The starting design was an 80-residue minibinder set against a bacterial N-(5'-phosphoribosyl)anthranilate isomerase (PRAI) domain-containing protein. Nothing was tested at the bench, so the structures and all effects on binding are a model's predictions.

Target: MHLCDGGFLGFIRGEHDILDLMSGFQRIQLNLKFGDVEGRYDPAELVARVRENPQHQFIIQYTKDKAGLLPLLSDVPNHAVLFDESAGRGISPDSWDAPLSGHFCGYAGGMNPDNVQNNIDMIEKVANGHTTWIDMETGVRTDDHFDLDKVRRVLKIAAPYIAP

Starting design: METIIYKGKNLTLNIVEDKKSYYDPDEDEEVEYYDVDVEAVMYEFEGIHLIVIPSSSESYYEDEGLPFDIDEAIKIVLEN

The predicted pose of the binder on its target:
Amino acid sequence: MHLCDGGFLGFIRGEHDILDLMSGFQRIQLNLKFGDVEGRYDPAELVARVRENPQHQFIIQYTKDKAGLLPLLSDVPNHAVLFDESAGRGISPDSWDAPLSGHFCGYAGGMNPDNVQNNIDMIEKVANGHTTWIDMETGVRTDDHFDLDKVRRVLKIAAPYIAP
Amino acid sequence: METIIYKGKNLTLNIVEDKKSYYDPDEDEEVEYYDVDVEAVMYEFEGIHLIVIPSSSESYYEDEGLPFDIDEAIKIVLEN
């Protein structure tokens, strides 16, 4: 589940309708990269809201200009960091950053059944044995609908890396 | 809002539906629809190198049903 704009600020404020919507998901992505929330929240309040909801994993959508936030989360067990440099453009980058030391990190941007093997190979080289995740939405849609054939293809390609 | 969770051995499918409405001035009526978030999480945090999360956020009208085959999605979960 993705929280951005008013949804993100509602989470920071502890608004009940946002918290009720979150209850359906284990993983909550906090989108800090886009527009309307920059400078409109206190990082200490964000950390407090994440600590208060240990039933969820909170994914911090991260850029280098947010590097000051990570030390505040270093002892918060239910956070993770997502590298998504595509900004929703649906194009995979030419290279991926190494995972940040001491953080659970994942990758998104332009991944689909046709490129996911190559992206896994690139990510594996920088992950250096660390556990990571990959995330995709538009890359598994056809005509703006969840395409189960594409989902099945991605899962089949990824299966050797998940292990029994 | 309703939440449906299907758990397999290594894959969890989450489906969250949120009922919404708007006024249609051409038909002079309240129109009801559903926003749907679907997320397929392949394995959660237990000693693996890769977690894979295909997802979609979609909308459908009440009389159309889900915009993807739920029985096929459940079958994918049970196979993994």

The binder laid its fourth strand alongside the target's T132–M136 strand, with backbone hydrogen bonds running from binder H49 to S55. Its L50, V52 and P54 faced a hydrophobic surface that included target I120, I134, V151 and L155. Further along, binder residues 56–58 met the target loop carrying R141, H145 and F146, while the binder's helix rested on target L148 and offered E72 and E79 to R152. Each round of replacements was made on the best design so far, the template, and compared with it.

For P54L, in the first round, the model expected binding to rise sharply. The proline, on the pairing strand, had touched only the target's V140 and V151, whereas leucine also reached M136, V154 and L155. A longer nonpolar side chain presumably filled this hydrophobic pocket better, and leucine also suits a strand better than proline does. This design became the template.

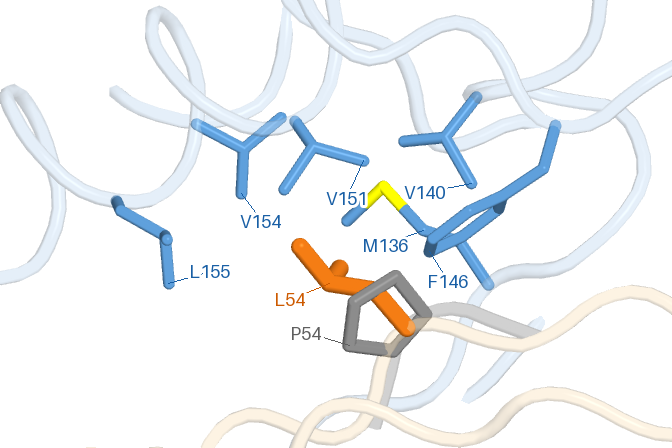
P54L beside target M136, V140, V151, V154 and L155, with the old side chain gray, the new one orange and the target's residues blue. Throughout, dashed lines are the polar contacts of just the one model drawn; a bond that most other predictions lack is treated as absent in the text.

Per the model, H49N+L54Q+K75R probably lowered affinity a great deal. Binder N49 kept the backbone pairing with target T132, and position 75 made no lasting contact as either residue. Q54, however, let go of the target's V140 and L155. A polar amide in that greasy pocket was the likeliest culprit, though it was not tried alone.

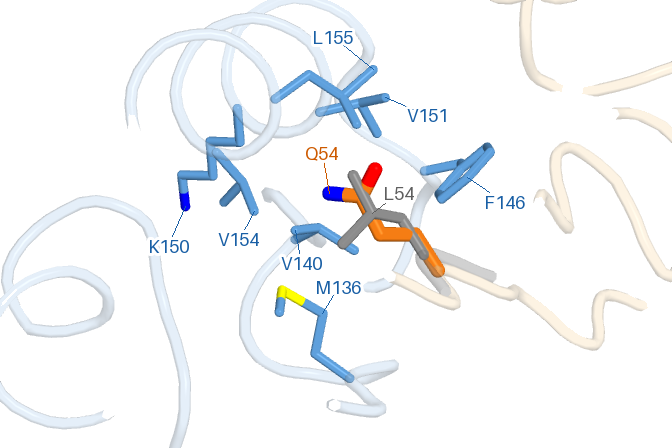
L54Q among target M136, V140, V151, V154 and L155.

The computed call on E79T was much worse. The glutamate on the binder's helix had formed a salt bridge with target R152, and the short, neutral threonine found no stable partner. With nothing else replaced, that charge pair looked important.

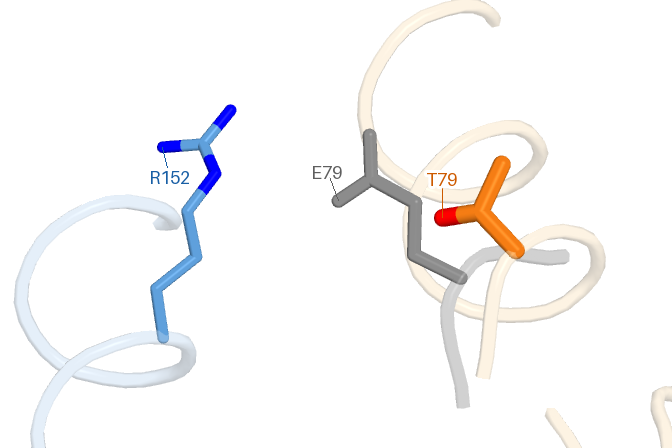
E79T near target R152.

The binder bearing T3I was predicted to engage the target far less tightly than the template did. On the binder's first strand, threonine had only grazed target G24, and isoleucine merely brushed S23 and G24. Elsewhere, binder E39 lost a salt bridge to target R27, and binder E72 came near the like-charged target D149. The slight local change did not explain so large a drop.

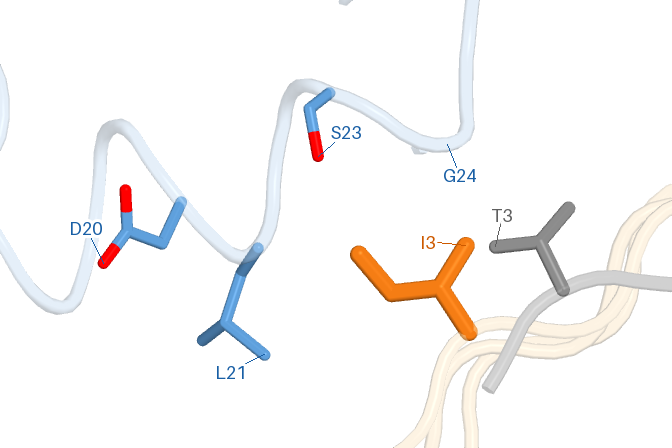
T3I beside target D20, L21, S23 and G24.

For I51L+E58S+D69F, the model expected binding to fall steeply, and it could not place the binder with confidence. In the template, I51 had paired with the target strand and lain against its F104 and W133, E58 had hydrogen-bonded to target H145 and the F146 backbone, and D69 had scarcely reached target L148. Losing a strand-favoring branched residue or shortening the glutamate could each have mattered.

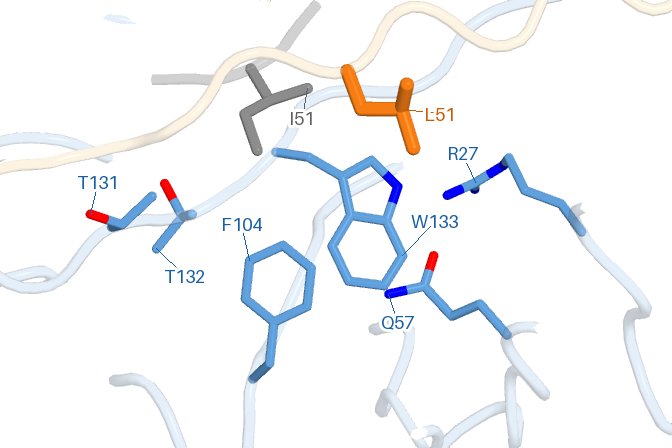
I51L, laid onto the earlier design's pose, near target F104, T131, T132 and W133.

L54N+E79L probably cut affinity heavily, according to the model, and again left no reliable placement. It put a polar residue into the pocket around target M136 and V151 and removed an acidic partner of target R152. Both fitted earlier results, but their shares could not be separated.

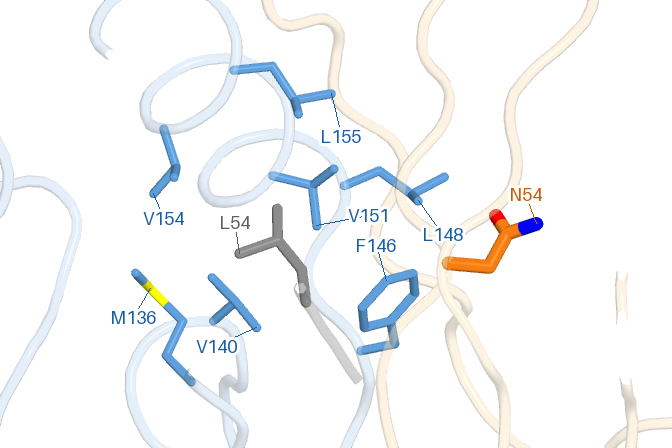
L54N, laid onto the earlier design's pose, among target M136, V140, V151, V154 and L155.

On L11P+P67V, the predicted verdict was much worse. Valine in the binder's loop leaned on target H145 as the proline had. Position 11 lost its contact with target L155, and since proline lacks a backbone amide hydrogen, it may also have disturbed the binder's second strand.

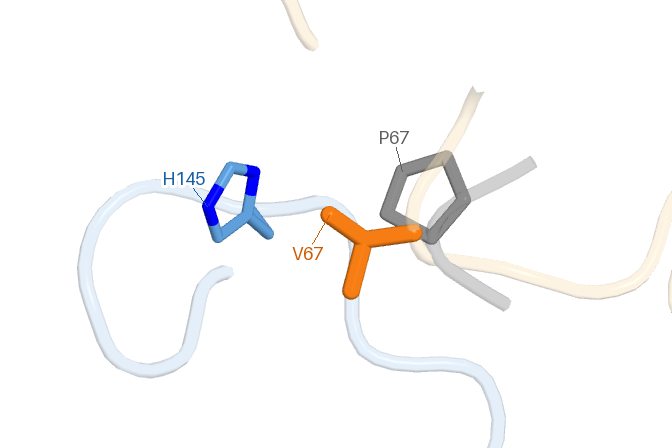
P67V against target H145.

With I48G+E58D, the binder was modelled as gripping the target more tightly than the template did. Glycine kept the loop's backbone hydrogen bond to target T131 but gave up the side-chain contact. Aspartate still lay against target H145, without the glutamate's hydrogen bonds, while neighboring binder S57 gained a backbone bond to target R141. The smaller residues may have let both ends of the strand settle, although the contacts gave no clear reason. Both were carried forward.

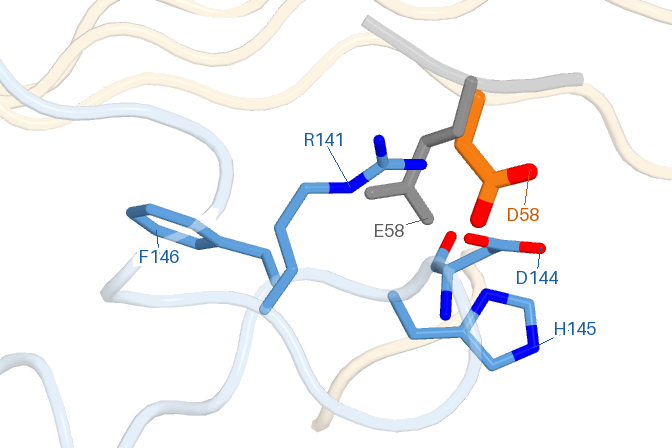
E58D beside target R141, D144, H145 and F146.

For M42V+H49K, the model expected binding to fall. Methionine on the binder's third strand had covered target L155, A158 and I162, and the shorter valine missed A158. K49 simply preserved the histidine's backbone pairing with target T132, and binder N10 and L11 slipped off the target's I162 and L155.

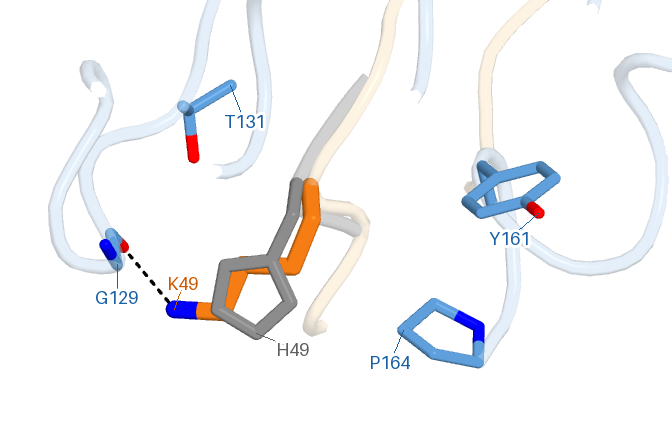
H49K near target G129, T131 and Y161.

M42V alone probably lowered affinity too, per the model. Here valine touched only target I162, and binder N10 and L11 lost the same contacts. On this template, the methionine's reach apparently helped cover the target helix.

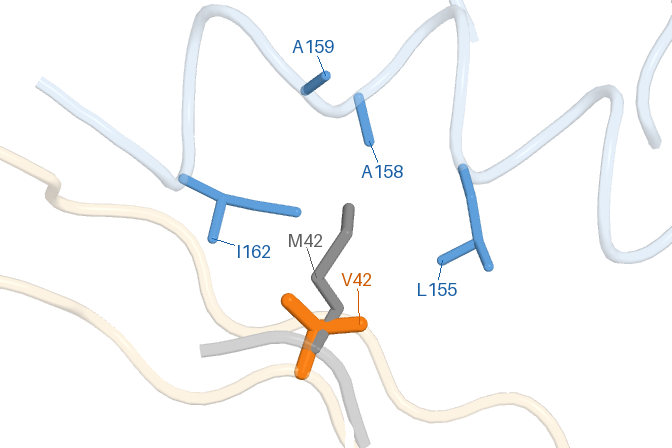
M42V facing target L155, A158 and I162.

The computed call on L50V+P67V+A73F was far worse, with no trustworthy bound arrangement. Binder L50 had nestled among target I120, I134 and Y161, P67 against target H145, and A73 against target L148. Valine at 50 may have been too short, or phenylalanine too bulky for the alanine's place, but no single replacement could be blamed.

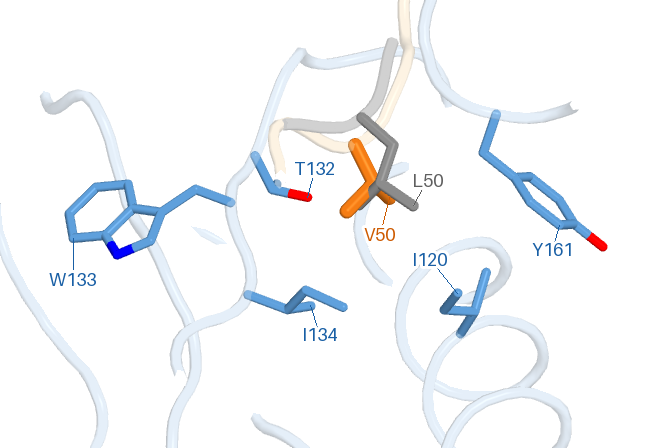
L50V near target I120, I134 and Y161.

The binder bearing M42V+F45E+H49K was predicted to hold the target more tightly than the template. V42 again touched target L155 and I162, but K49 now added a hydrogen bond to the target's G129 backbone, and binder V52 and I76 picked up target I162 and V151. Since M42V+H49K had fared worse on the same template, F45E made the difference in this combination. Yet neither residue at 45 contacted the target steadily, so the effect was presumably indirect, perhaps through a loop more comfortable with a polar residue. All three replacements entered the template.

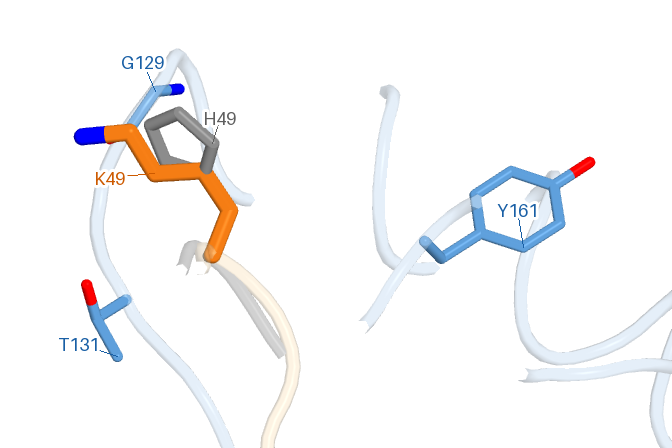
H49K beside target G129, T131 and Y161.

For M1I+V52F, the model expected binding to drop. Binder I1 kept target L21 but lost F25. Phenylalanine at 52 retained target I134 and traded I162 for I120 and A158, while nearby binder L54 came off target L155. The ring may have crowded the pairing strand, though the loss at the N-terminus could also have contributed.

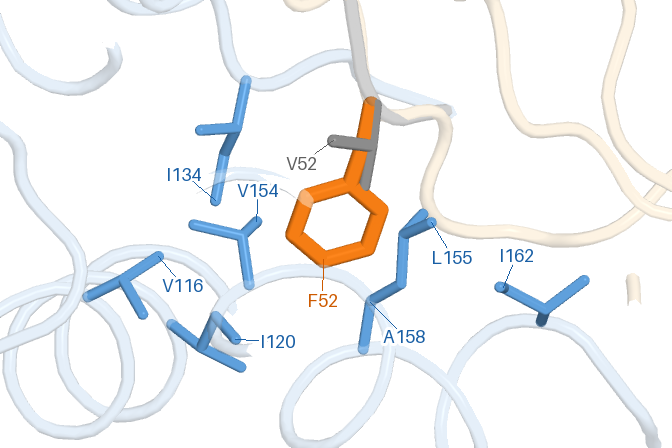
V52F among target I120, I134, A158 and I162.

By the model's account, F68Y+I76M probably weakened binding greatly. Tyrosine stayed on target F146, and methionine stayed on target L148, V151 and R152. Binder D58 exchanged a hydrogen bond to target H145 for a salt bridge with R141. These contacts left the loss unexplained, though a hydroxyl and a more flexible side chain might each have fitted less well.

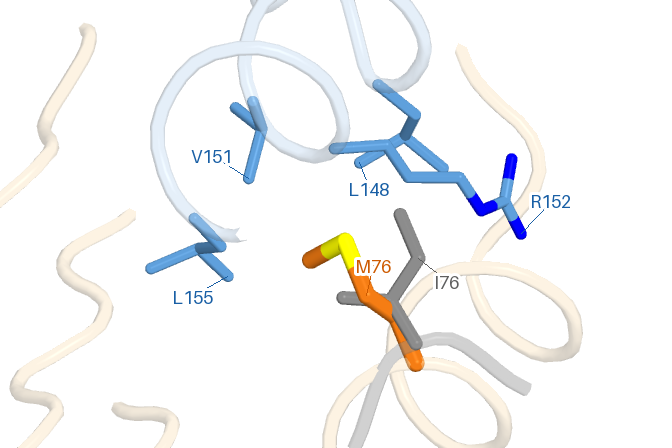
I76M against target L148, V151 and R152.

L50F+S55A+D69T drew a computed verdict of much worse. F50 kept the leucine's partners and added target I123 and E124, A55 kept its backbone pairing with target M136, and T69 lost a marginal touch on target L148. Binder K49 moved from target G129 to E124 and Y161, suggesting that the ring had shifted this end of the strand. Extra contacts did not bring a better prediction.

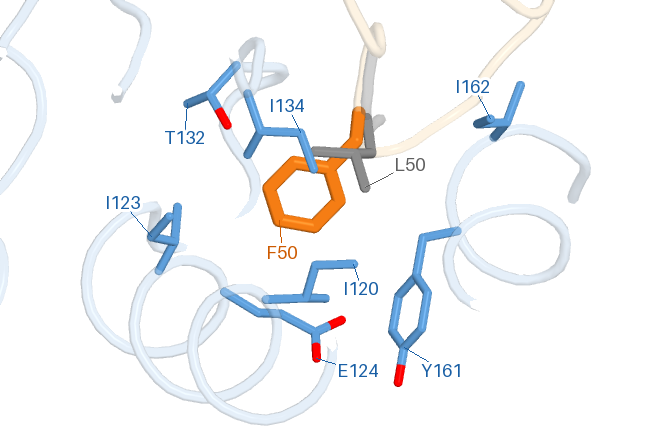
L50F among target I120, I123, E124, I134 and Y161.

The binder bearing T3N+L54I was predicted to engage the target about as tightly as the template did. Binder N3 just skimmed target G24, like the threonine. I54 held target M136, V151 and L155, gaining F146 while losing V140 and V154. The pocket seemed to accept another aliphatic residue of the same size. The template stayed as it was.

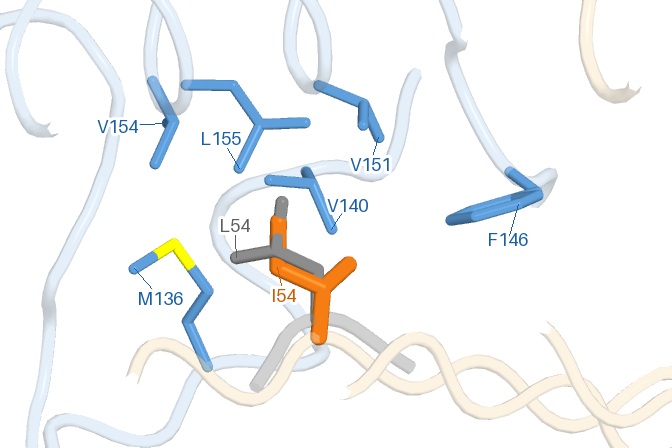
L54I among target M136, V140, F146, V151, V154 and L155.

For V52A+E72P, the model expected binding to fall a long way and found no convincing placement. Alanine would have less to offer target I134 and I162 than valine had, and proline removed a salt bridge to target R152 while possibly straining the binder's helix. Either could have been responsible.

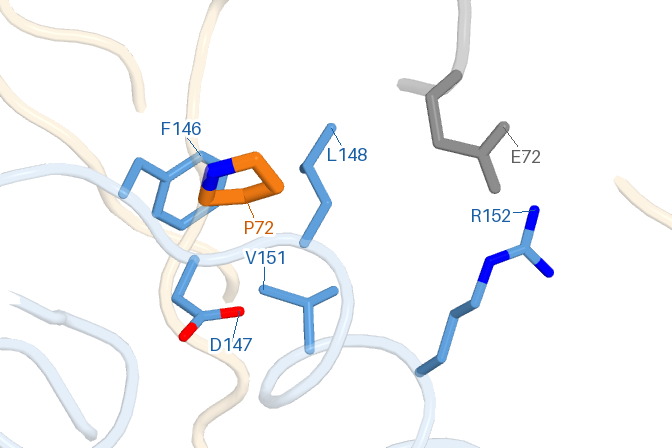
E72P, laid onto the earlier design's pose, near target L148, V151 and R152.

Per the model, I53A probably left affinity about unchanged. Alanine gave up the isoleucine's contacts with target R27, W133 and D135 but kept the backbone bonds to I134 and M136. The main chain apparently did the essential work here. The replacement was not carried forward.

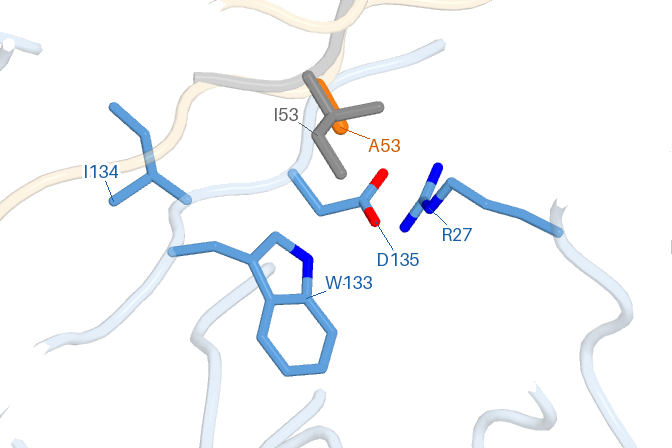
I53A beside target R27, W133, I134 and D135.

The best design overall therefore carried M42V+F45E+I48G+H49K+P54L+E58D. Its modelled interface was confident, and its predicted binding was far better than that of the start.

Final design: METIIYKGKNLTLNIVEDKKSYYDPDEDEEVEYYDVDVEAVVYEEEGGKLIVILSSSDSYYEDEGLPFDIDEAIKIVLEN

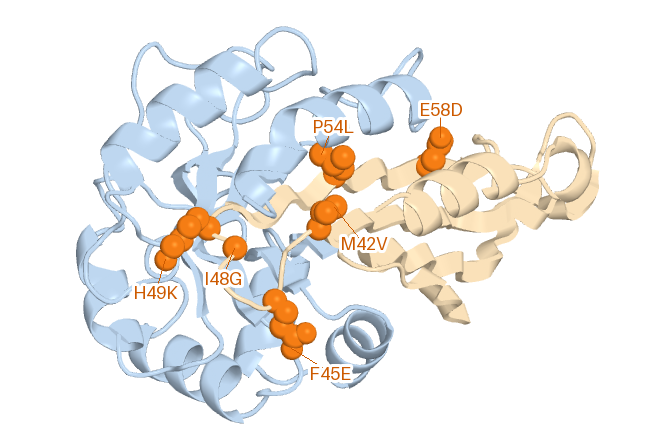
The final complex, with the target pale blue, the binder pale orange and the side chains that differ from the start as orange spheres.

Taken together, the predictions favored a binder strand paired with target T132–M136 and presenting medium-sized aliphatic side chains to the adjoining hydrophobic surface. The clearest gain was leucine at binder position 54, where isoleucine appeared acceptable and designs with polar amides fared badly. Binder L50 and V52 were best left alone, since designs with smaller or aromatic residues there lost ground, albeit always alongside other replacements. Position 53 could do without a large side chain.

Around that core, the predictions favored acidic residues facing target R152, certainly in the modelled comparison at binder 79 and plausibly at 72, with I76 between them. Binder G48 and D58 were favored as a pair, and V42 and K49 only when joined by E45. The changes to avoid were polar groups in the pocket at 54, loss of the charge pairing and, more tentatively, new prolines in the binder's strands or helix.